The surface this minibinder covered on its target, a Sushi domain-containing protein from Euteleostomi, consisted mainly of two β-strands and their neighbouring loops. The strands offered backbone hydrogen bonds and a mix of hydrophobic and polar side chains.

Target sequence: MNTPFISAENKDFISRCCYRELLQQVIQINFEEFDLEIGYDSLTVGDGGQVGDSRTIILVLTGSFVPDLIVSMSHQMWLHLQSDESVGSIGFKINYKEIDKESCGDPGTPLYGFQEGSGFLNGNVLRFECQFGFELIGERTITCQNNNQWSANIPMCICEYLDLQSMGEYVQ

Starting binder, 65 residues: DDDDDRFSIDLNDAPRSPEGLTVREEEEEDDDGRRRRVWIILITASSGGSPSTIEFSARRRRRRR

Predicted structure:
């Protein structure tokens, strides 16, 4: 007959396991919206807890193109939003989560495209293809680098048929 | 109307700040010696496992004429 009991060793084990997991995670941010006015507003993203340290900058972002995901190398990430007098920009919307260390996260799949690969850890490679009738613009393959950044943005798939047919039929 | 151009940080449907997210506004001096307002956000991985995805946004508080 087994009689389970709750002991200090059980609590200590749980605490030590959770503590180890915290030390093994990094921050992934994704942008849902992004619109900062070039020349007036910028968002600087950095690694670690030393906010504003130029040596830890990952990226400086401005403009209206929605950035790809950004992953920290440590368990902390800082963001520094500077703004001046400007008009027309709406700001940004970010979601974040924690992921395992030494990984770049899932960068997603281009619209009308496919992603192939075995994972998102440092050294892993992703390949992209487009659906029939779409041309791949950008890098067909990207590699998860040791700084937890993909080597390039994911590619785009642009409709070949519409562009070629329109130009061909109008040439006269 | 300096206040019309300020960003504000919204924690989107969260009644209180998540434990791993610190948000503050500061003033800094740029390279030209001018003062400007900045927002500083620090994200720290939490203890106890993988949390849910957390959202936040920065919105400009412009008044419309």

Initially, the binder's third strand paired with target Met77 to Leu81, and its fourth with target Ile94 and Tyr96. Every structure here, and every gain, loss or tie, was computed rather than measured. Each design mutated the incumbent, meaning the best binder so far, so mutated residues are always the binder's.

## Design 1

Scoring alanine in place of Glu28, leucine in place of Val38, and phenylalanine in place of both Leu42 and Arg59 suggested much poorer binding. Glu28 had hydrogen-bonded to target His80, Val38 and Leu42 had rested on target His80 and Trp78 respectively, and Arg59 had formed a salt bridge with target Glu33. Losing two polar links may have hurt, but no reliable complex emerged to inspect.

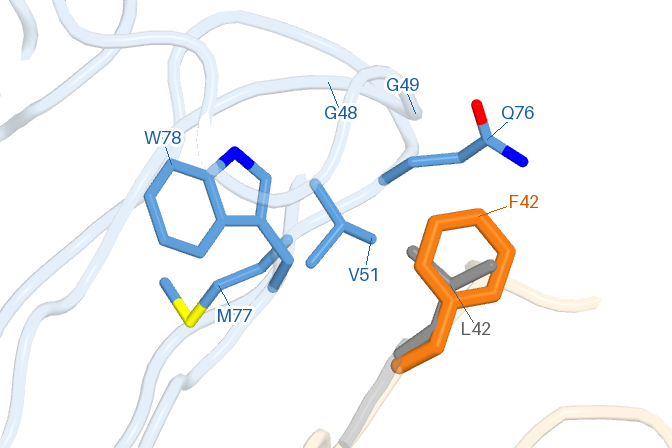
Phenylalanine in place of Leu42 near target Val51 and Trp78, with the old side chain gray, the new one orange and target residues blue. Throughout, dashed lines are the polar contacts of just the one model drawn; the description keeps to bonds found in a majority of the models.

## Design 2

All told, the variant with glutamate in place of Ile41, arginine in place of Ser46, isoleucine in place of Pro51 and alanine in place of Glu55 was predicted to bind far more weakly. Its placement was uncertain. Ile41 had lain against target Leu79, probably a poor neighbour for a charge, and alanine could not keep Glu55's salt bridge to target Lys93.

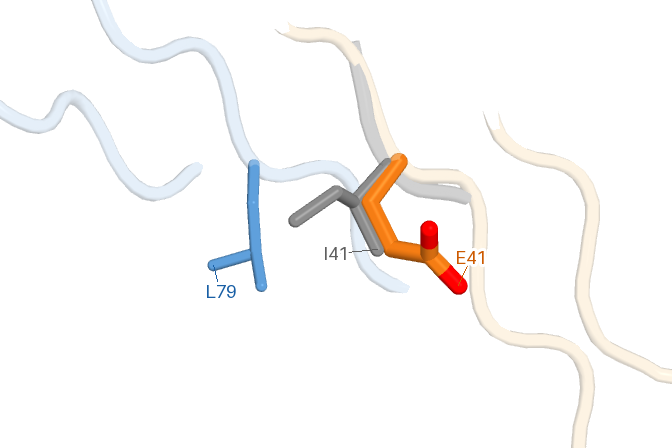
Glutamate in place of Ile41, beside target Leu79.

## Design 3

With isoleucine in place of Leu21, phenylalanine in place of Arg37, tryptophan in place of Ser47 and asparagine in place of Arg59, modelled binding worsened. Phe37 gained a backbone hydrogen bond with target Ser83, and Trp47 reached target Leu23. Those gains apparently did not repay the loss of Arg59's salt bridge to target Glu33 and Glu28's contacts with target His80.

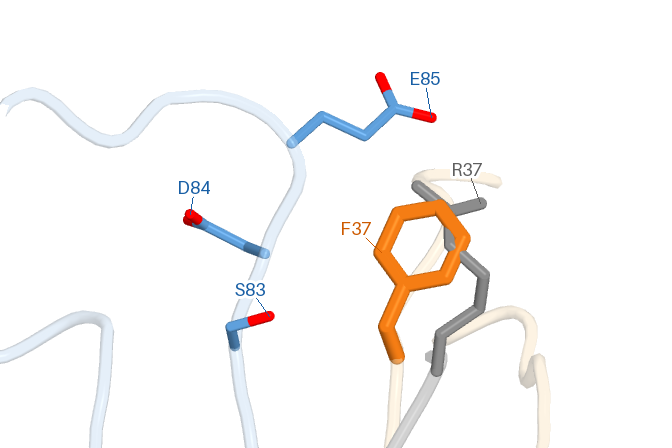
Phenylalanine in place of Arg37, near target Ser83, Asp84 and Glu85.

## Design 4

Methionine in place of Pro18, leucine in place of Ile41, tyrosine in place of Leu42 and glutamine in place of Ile54 were flagged for a large predicted affinity loss. The last three positions had touched target Leu79, Trp78 and Tyr96 respectively. Disturbing hydrophobic packing on both pairing strands was a plausible cause, though there was no trustworthy pose to check.

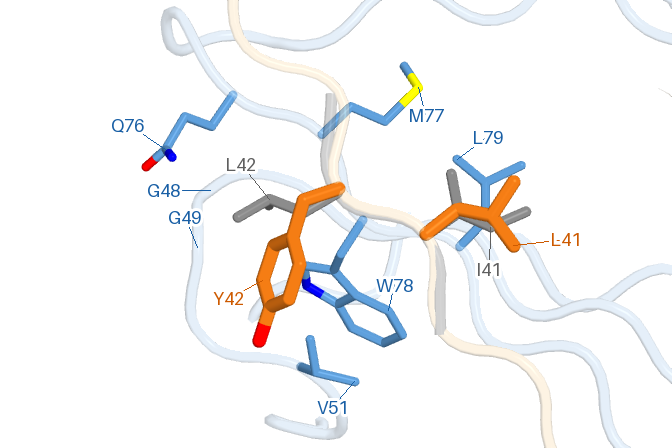
Tyrosine in place of Leu42 and leucine in place of Ile41, near target Trp78 and Leu79.

## Design 5

Scoring valine in place of Ala45, alanine in place of Ser52, tyrosine in place of Phe56 and proline in place of Ala58 suggested better binding, and this became the incumbent. In the loop after the third strand, the larger Val45 kept alanine's contacts and added target Leu22, Val26 and Ile27.

The pose also shifted. Ala52 now paired with the backbone of target Tyr96, while Tyr56 took over the pairing with target Phe92 from position 58, whose proline lay against target Ser89. Tyr56 hydrogen-bonded to target Ser83 and nestled against target Leu36 and Leu81, which binder Phe7 had left. A ring with a polar tip seemed suited to that mixed patch, but no mutation could be credited alone.

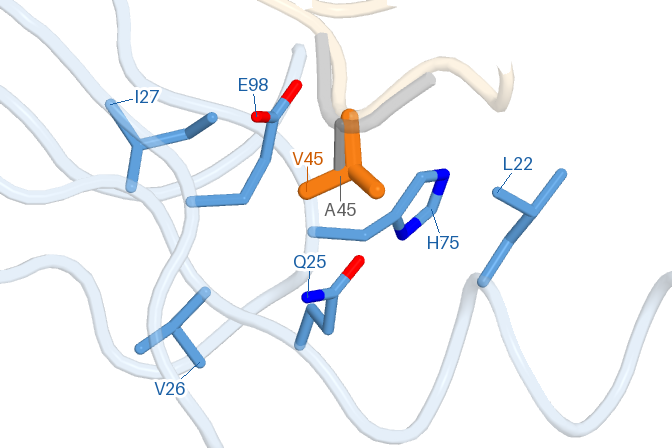
Valine in place of Ala45, among target Leu22, Gln25, Val26 and Ile27.

## Design 6

The variant with leucine in place of both Val38 and Ala52, tyrosine in place of Glu55 and tryptophan in place of Arg59 was expected to bind much more weakly. Position 38 traded target His80 for Gln82, and Tyr55 still touched target Lys93 but without a salt bridge. These changes may have outweighed Trp59's new contacts with target Val87 and Ser89.

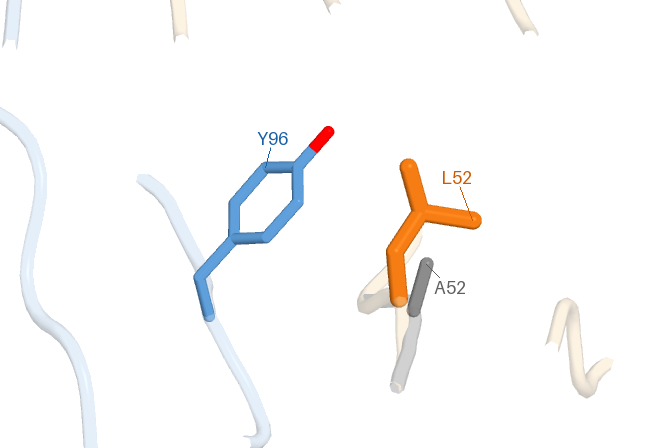
Leucine in place of Ala52, beside target Tyr96.

## Design 7

With tyrosine in place of Arg36, aspartate in place of Leu42, tryptophan in place of Pro51 and valine in place of Arg59, predicted binding held, leaving the incumbent unchanged. Asp42 gave up most of leucine's contact with target Gln76 and Trp78. The new rings perhaps compensated, Tyr36 reaching target Asp84 and Trp51 leaning on target Lys97.

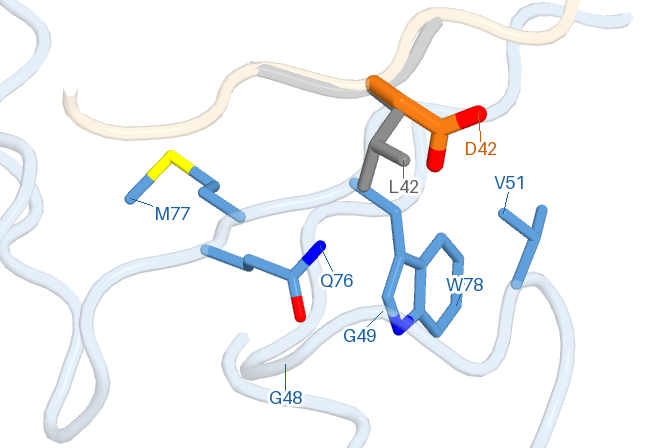
Aspartate in place of Leu42, near target Gln76 and Trp78.

## Design 8

Phenylalanine in place of Leu11, asparagine in place of both Pro18 and Arg61, and lysine in place of Arg59 drew a flag for lower computed affinity. Of the four old residues, only Arg61 had made substantial contact, including a salt bridge to target Glu85. That vanished along with binder Arg37's packing there, suggesting a looser hold on this acidic loop.

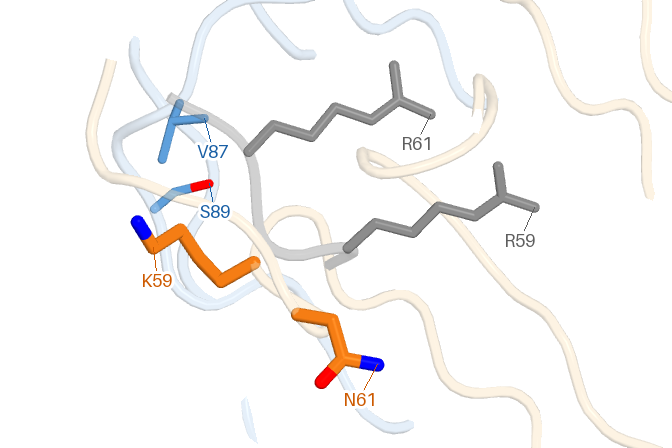
Asparagine in place of Arg61 and lysine in place of Arg59, near target Val87 and Ser89, with the old binder overlaid on the new pose.

## Design 9

Scoring alanine in place of Glu27, lysine in place of Arg36, asparagine in place of Pro51 and leucine in place of Arg61 suggested unchanged binding, so the incumbent stayed. Lys36 moved from target Gln82 to Asp84, and Arg61's salt bridge to target Glu85 disappeared again. Removing Glu27, a like charge near that same glutamate, may have offset the cost.

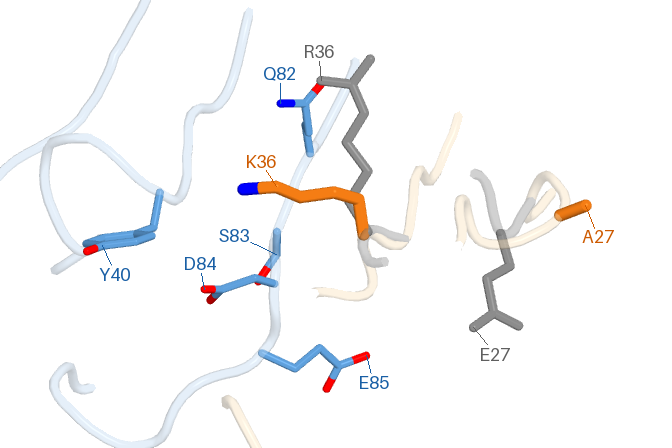
Lysine in place of Arg36 and alanine in place of Glu27, near target Gln82, Asp84 and Glu85.

## Design 10

Overall, alanine in place of Leu21, Gly49 and Pro58, with aspartate in place of Glu55, gave much weaker predicted binding. Ala21 only grazed target Tyr96, and Asp55 lost both packing and salt bridge with target Lys93. Both side chains were probably too short, even though aspartate preserved the charge.

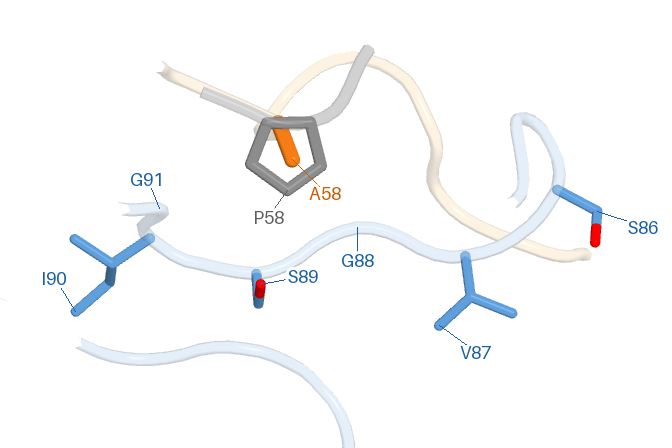
Alanine in place of Pro58, beside target Ser86 to Gly91.

## Design 11

With isoleucine in place of Leu21, leucine in place of Ile43, alanine in place of Val45 and threonine in place of Ser46, modelled binding held, and nothing was carried forward. Ala45 lost target Leu22, Val26 and Ile27, but Leu43 added packing on target Met77, Thr46 added a hydrogen bond to target Glu98, and Ile21 kept target Tyr96. Valine thus appeared dispensable in this company.

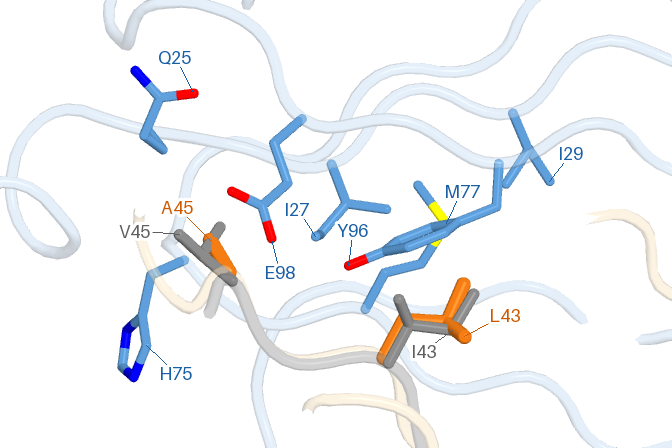
Alanine in place of Val45 and leucine in place of Ile43, near target Ile27, Met77 and Glu98.

## Design 12

Arginine in place of both Ile40 and Ser57, proline in place of Ser47 and glutamate in place of Pro51 were flagged for a predicted affinity gain, making this the incumbent. Arg40 kept isoleucine's contact with target Val51 and extended to His80, while Pro47 settled against target Leu22. Where serine had made little contact, Arg57 formed a salt bridge with target Glu33 and a hydrogen bond to the backbone of target Ile90. Glu51 remained peripheral. Arginine's reach and charge plausibly helped, though neither arginine was tested alone.

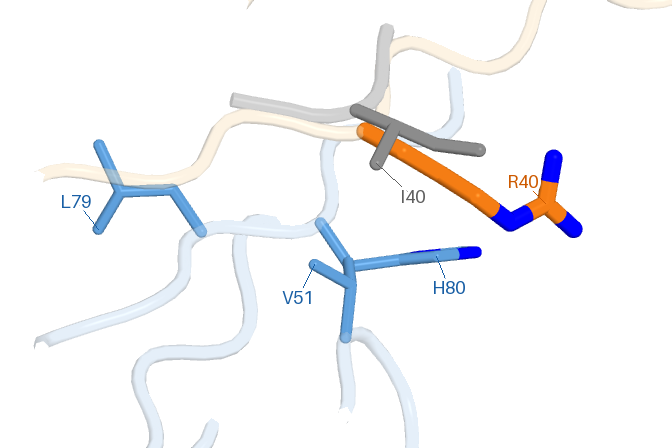
Arginine in place of Ile40, near target Val51, Leu79 and His80.

## Design 13

Scoring methionine in place of Leu21, isoleucine in place of Arg35, glutamine in place of Val38 and asparagine in place of Arg60 suggested no real change, and the incumbent stood. Met21 kept target Tyr96, while Gln38 and Asn60 gained hydrogen bonds to target His80 and Glu85 respectively. Binder Arg36 let go of target Gln82, possibly cancelling those gains.

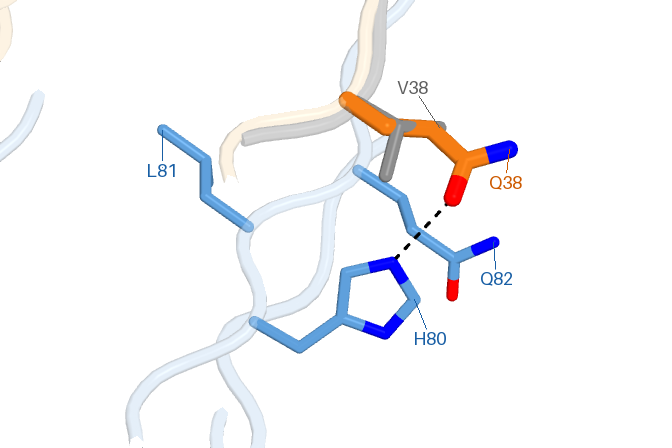
Glutamine in place of Val38, near target His80 and Gln82.

## Design 14

The variant with aspartate in place of Ala52, arginine in place of Glu55, proline in place of Arg57 and glycine in place of Arg60 was predicted to bind more weakly. Asp52 kept its contacts with target Tyr96, but Pro57 lost arginine's bonds to target Glu33 and Ile90. Arg55 took over the salt bridge, though probably at the price of repulsion from target Lys93.

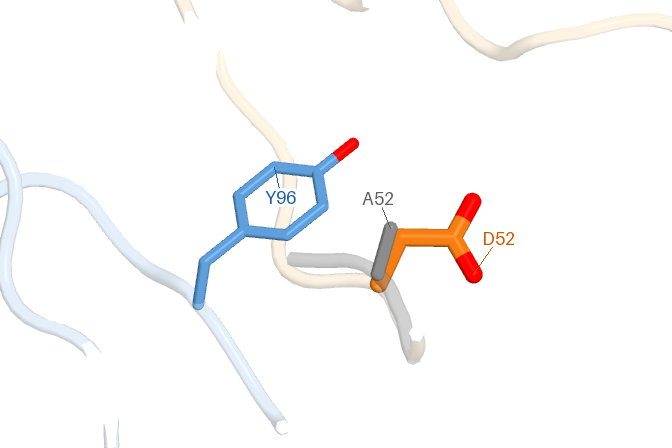
Aspartate in place of Ala52, beside target Tyr96.

## Design 15

With isoleucine in place of both Val38 and Thr53, leucine in place of Ile43 and proline in place of Val45, computed binding held and the incumbent remained. Ile38 stayed on target His80. Proline, lacking an amide hydrogen, lost the backbone bond to target His75 but kept most of valine's packing, and Ile53 lost a hydrogen bond to target Asn95. Leu43's added contact with target Met77 may have compensated.

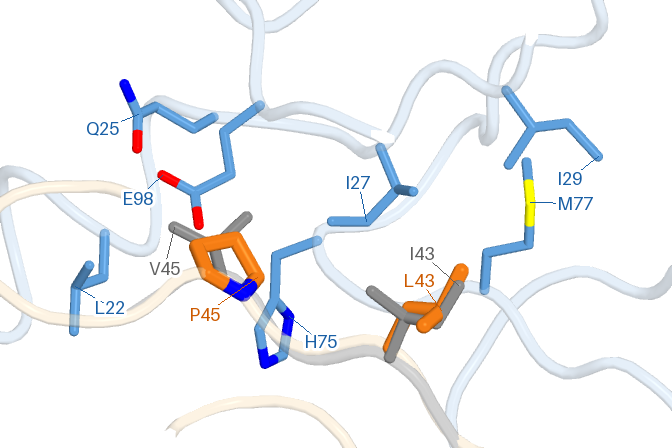
Proline in place of Val45 and leucine in place of Ile43, near target Ile27, His75 and Met77.

## Design 16

Histidine in place of Arg36, isoleucine in place of Val45, leucine in place of Ala52 and lysine in place of Glu55 registered as neutral for predicted affinity and were not kept. Ile45 retained all of valine's partners except target Leu22, and His36 touched target Gln82 without hydrogen-bonding. Leu52 and Lys55 stayed on target Tyr96 and Lys93 respectively, so most packing survived.

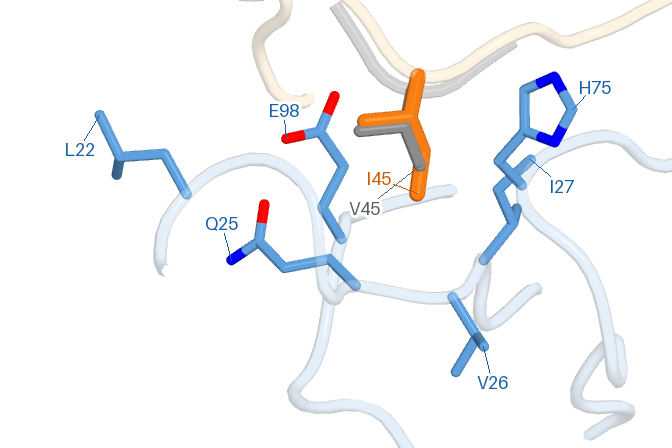
Isoleucine in place of Val45, among target Gln25, Val26, Ile27 and His75.

## Design 17

Scoring leucine in place of Val38, glycine in place of Val45, tyrosine in place of Ile54 and histidine in place of Arg60 suggested much poorer binding. Tyr54 kept isoleucine's contacts and His60 gained target Glu85, but Gly45 retained only its backbone bond to target His75. Lost packing and a floppier loop were likely costs. Leu38 was also suspect, having left target His80 as in design 6.

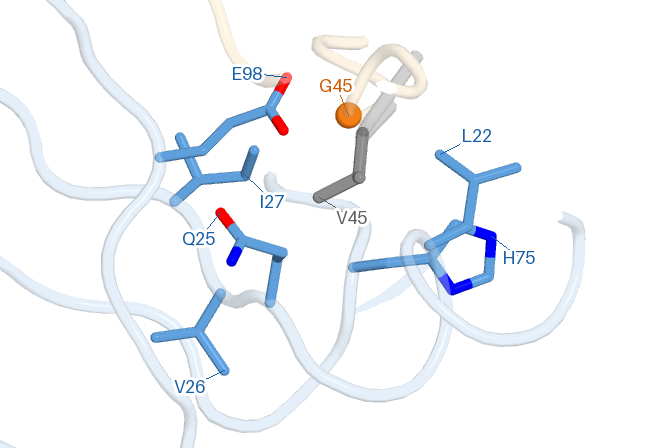
Glycine in place of Val45, near target Leu22, Ile27 and His75.

## What the target wants

Design 12 was the best overall, carrying its own four mutations and the four from design 5. It had a confidently modelled interface and was predicted to bind far better than the start.

Final binder: DDDDDRFSIDLNDAPRSPEGLTVREEEEEDDDGRRRRVWRILITVSPGGSEATIEYRPRRRRRRR

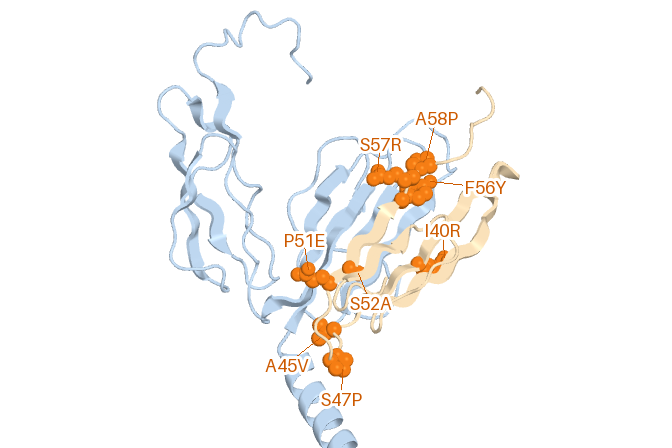
The final complex, with the target pale blue, the binder pale orange and side chains that differ from the start as orange spheres.

The predictions favored backbone pairing along both target strands, through binder positions 37, 39, 41, 43 and 45 on one side and 52, 54 and 56 on the other. They favored hydrophobic side chains at 41, 43 and 54, a leucine-sized one at 21 to reach target Tyr96, and an aliphatic residue at 45. The best model also had tyrosine at 56 near target Ser83, arginine at 40 across target Val51 and His80, and arginine at 57 facing target Glu33.

The changes to avoid appeared to be glycine at 45, leucine at 38, glutamate at 41, glutamine at 54, proline at 57, and shortened side chains at 21 or 55. Because mutations always came in fours, each of these preferences remained an inference.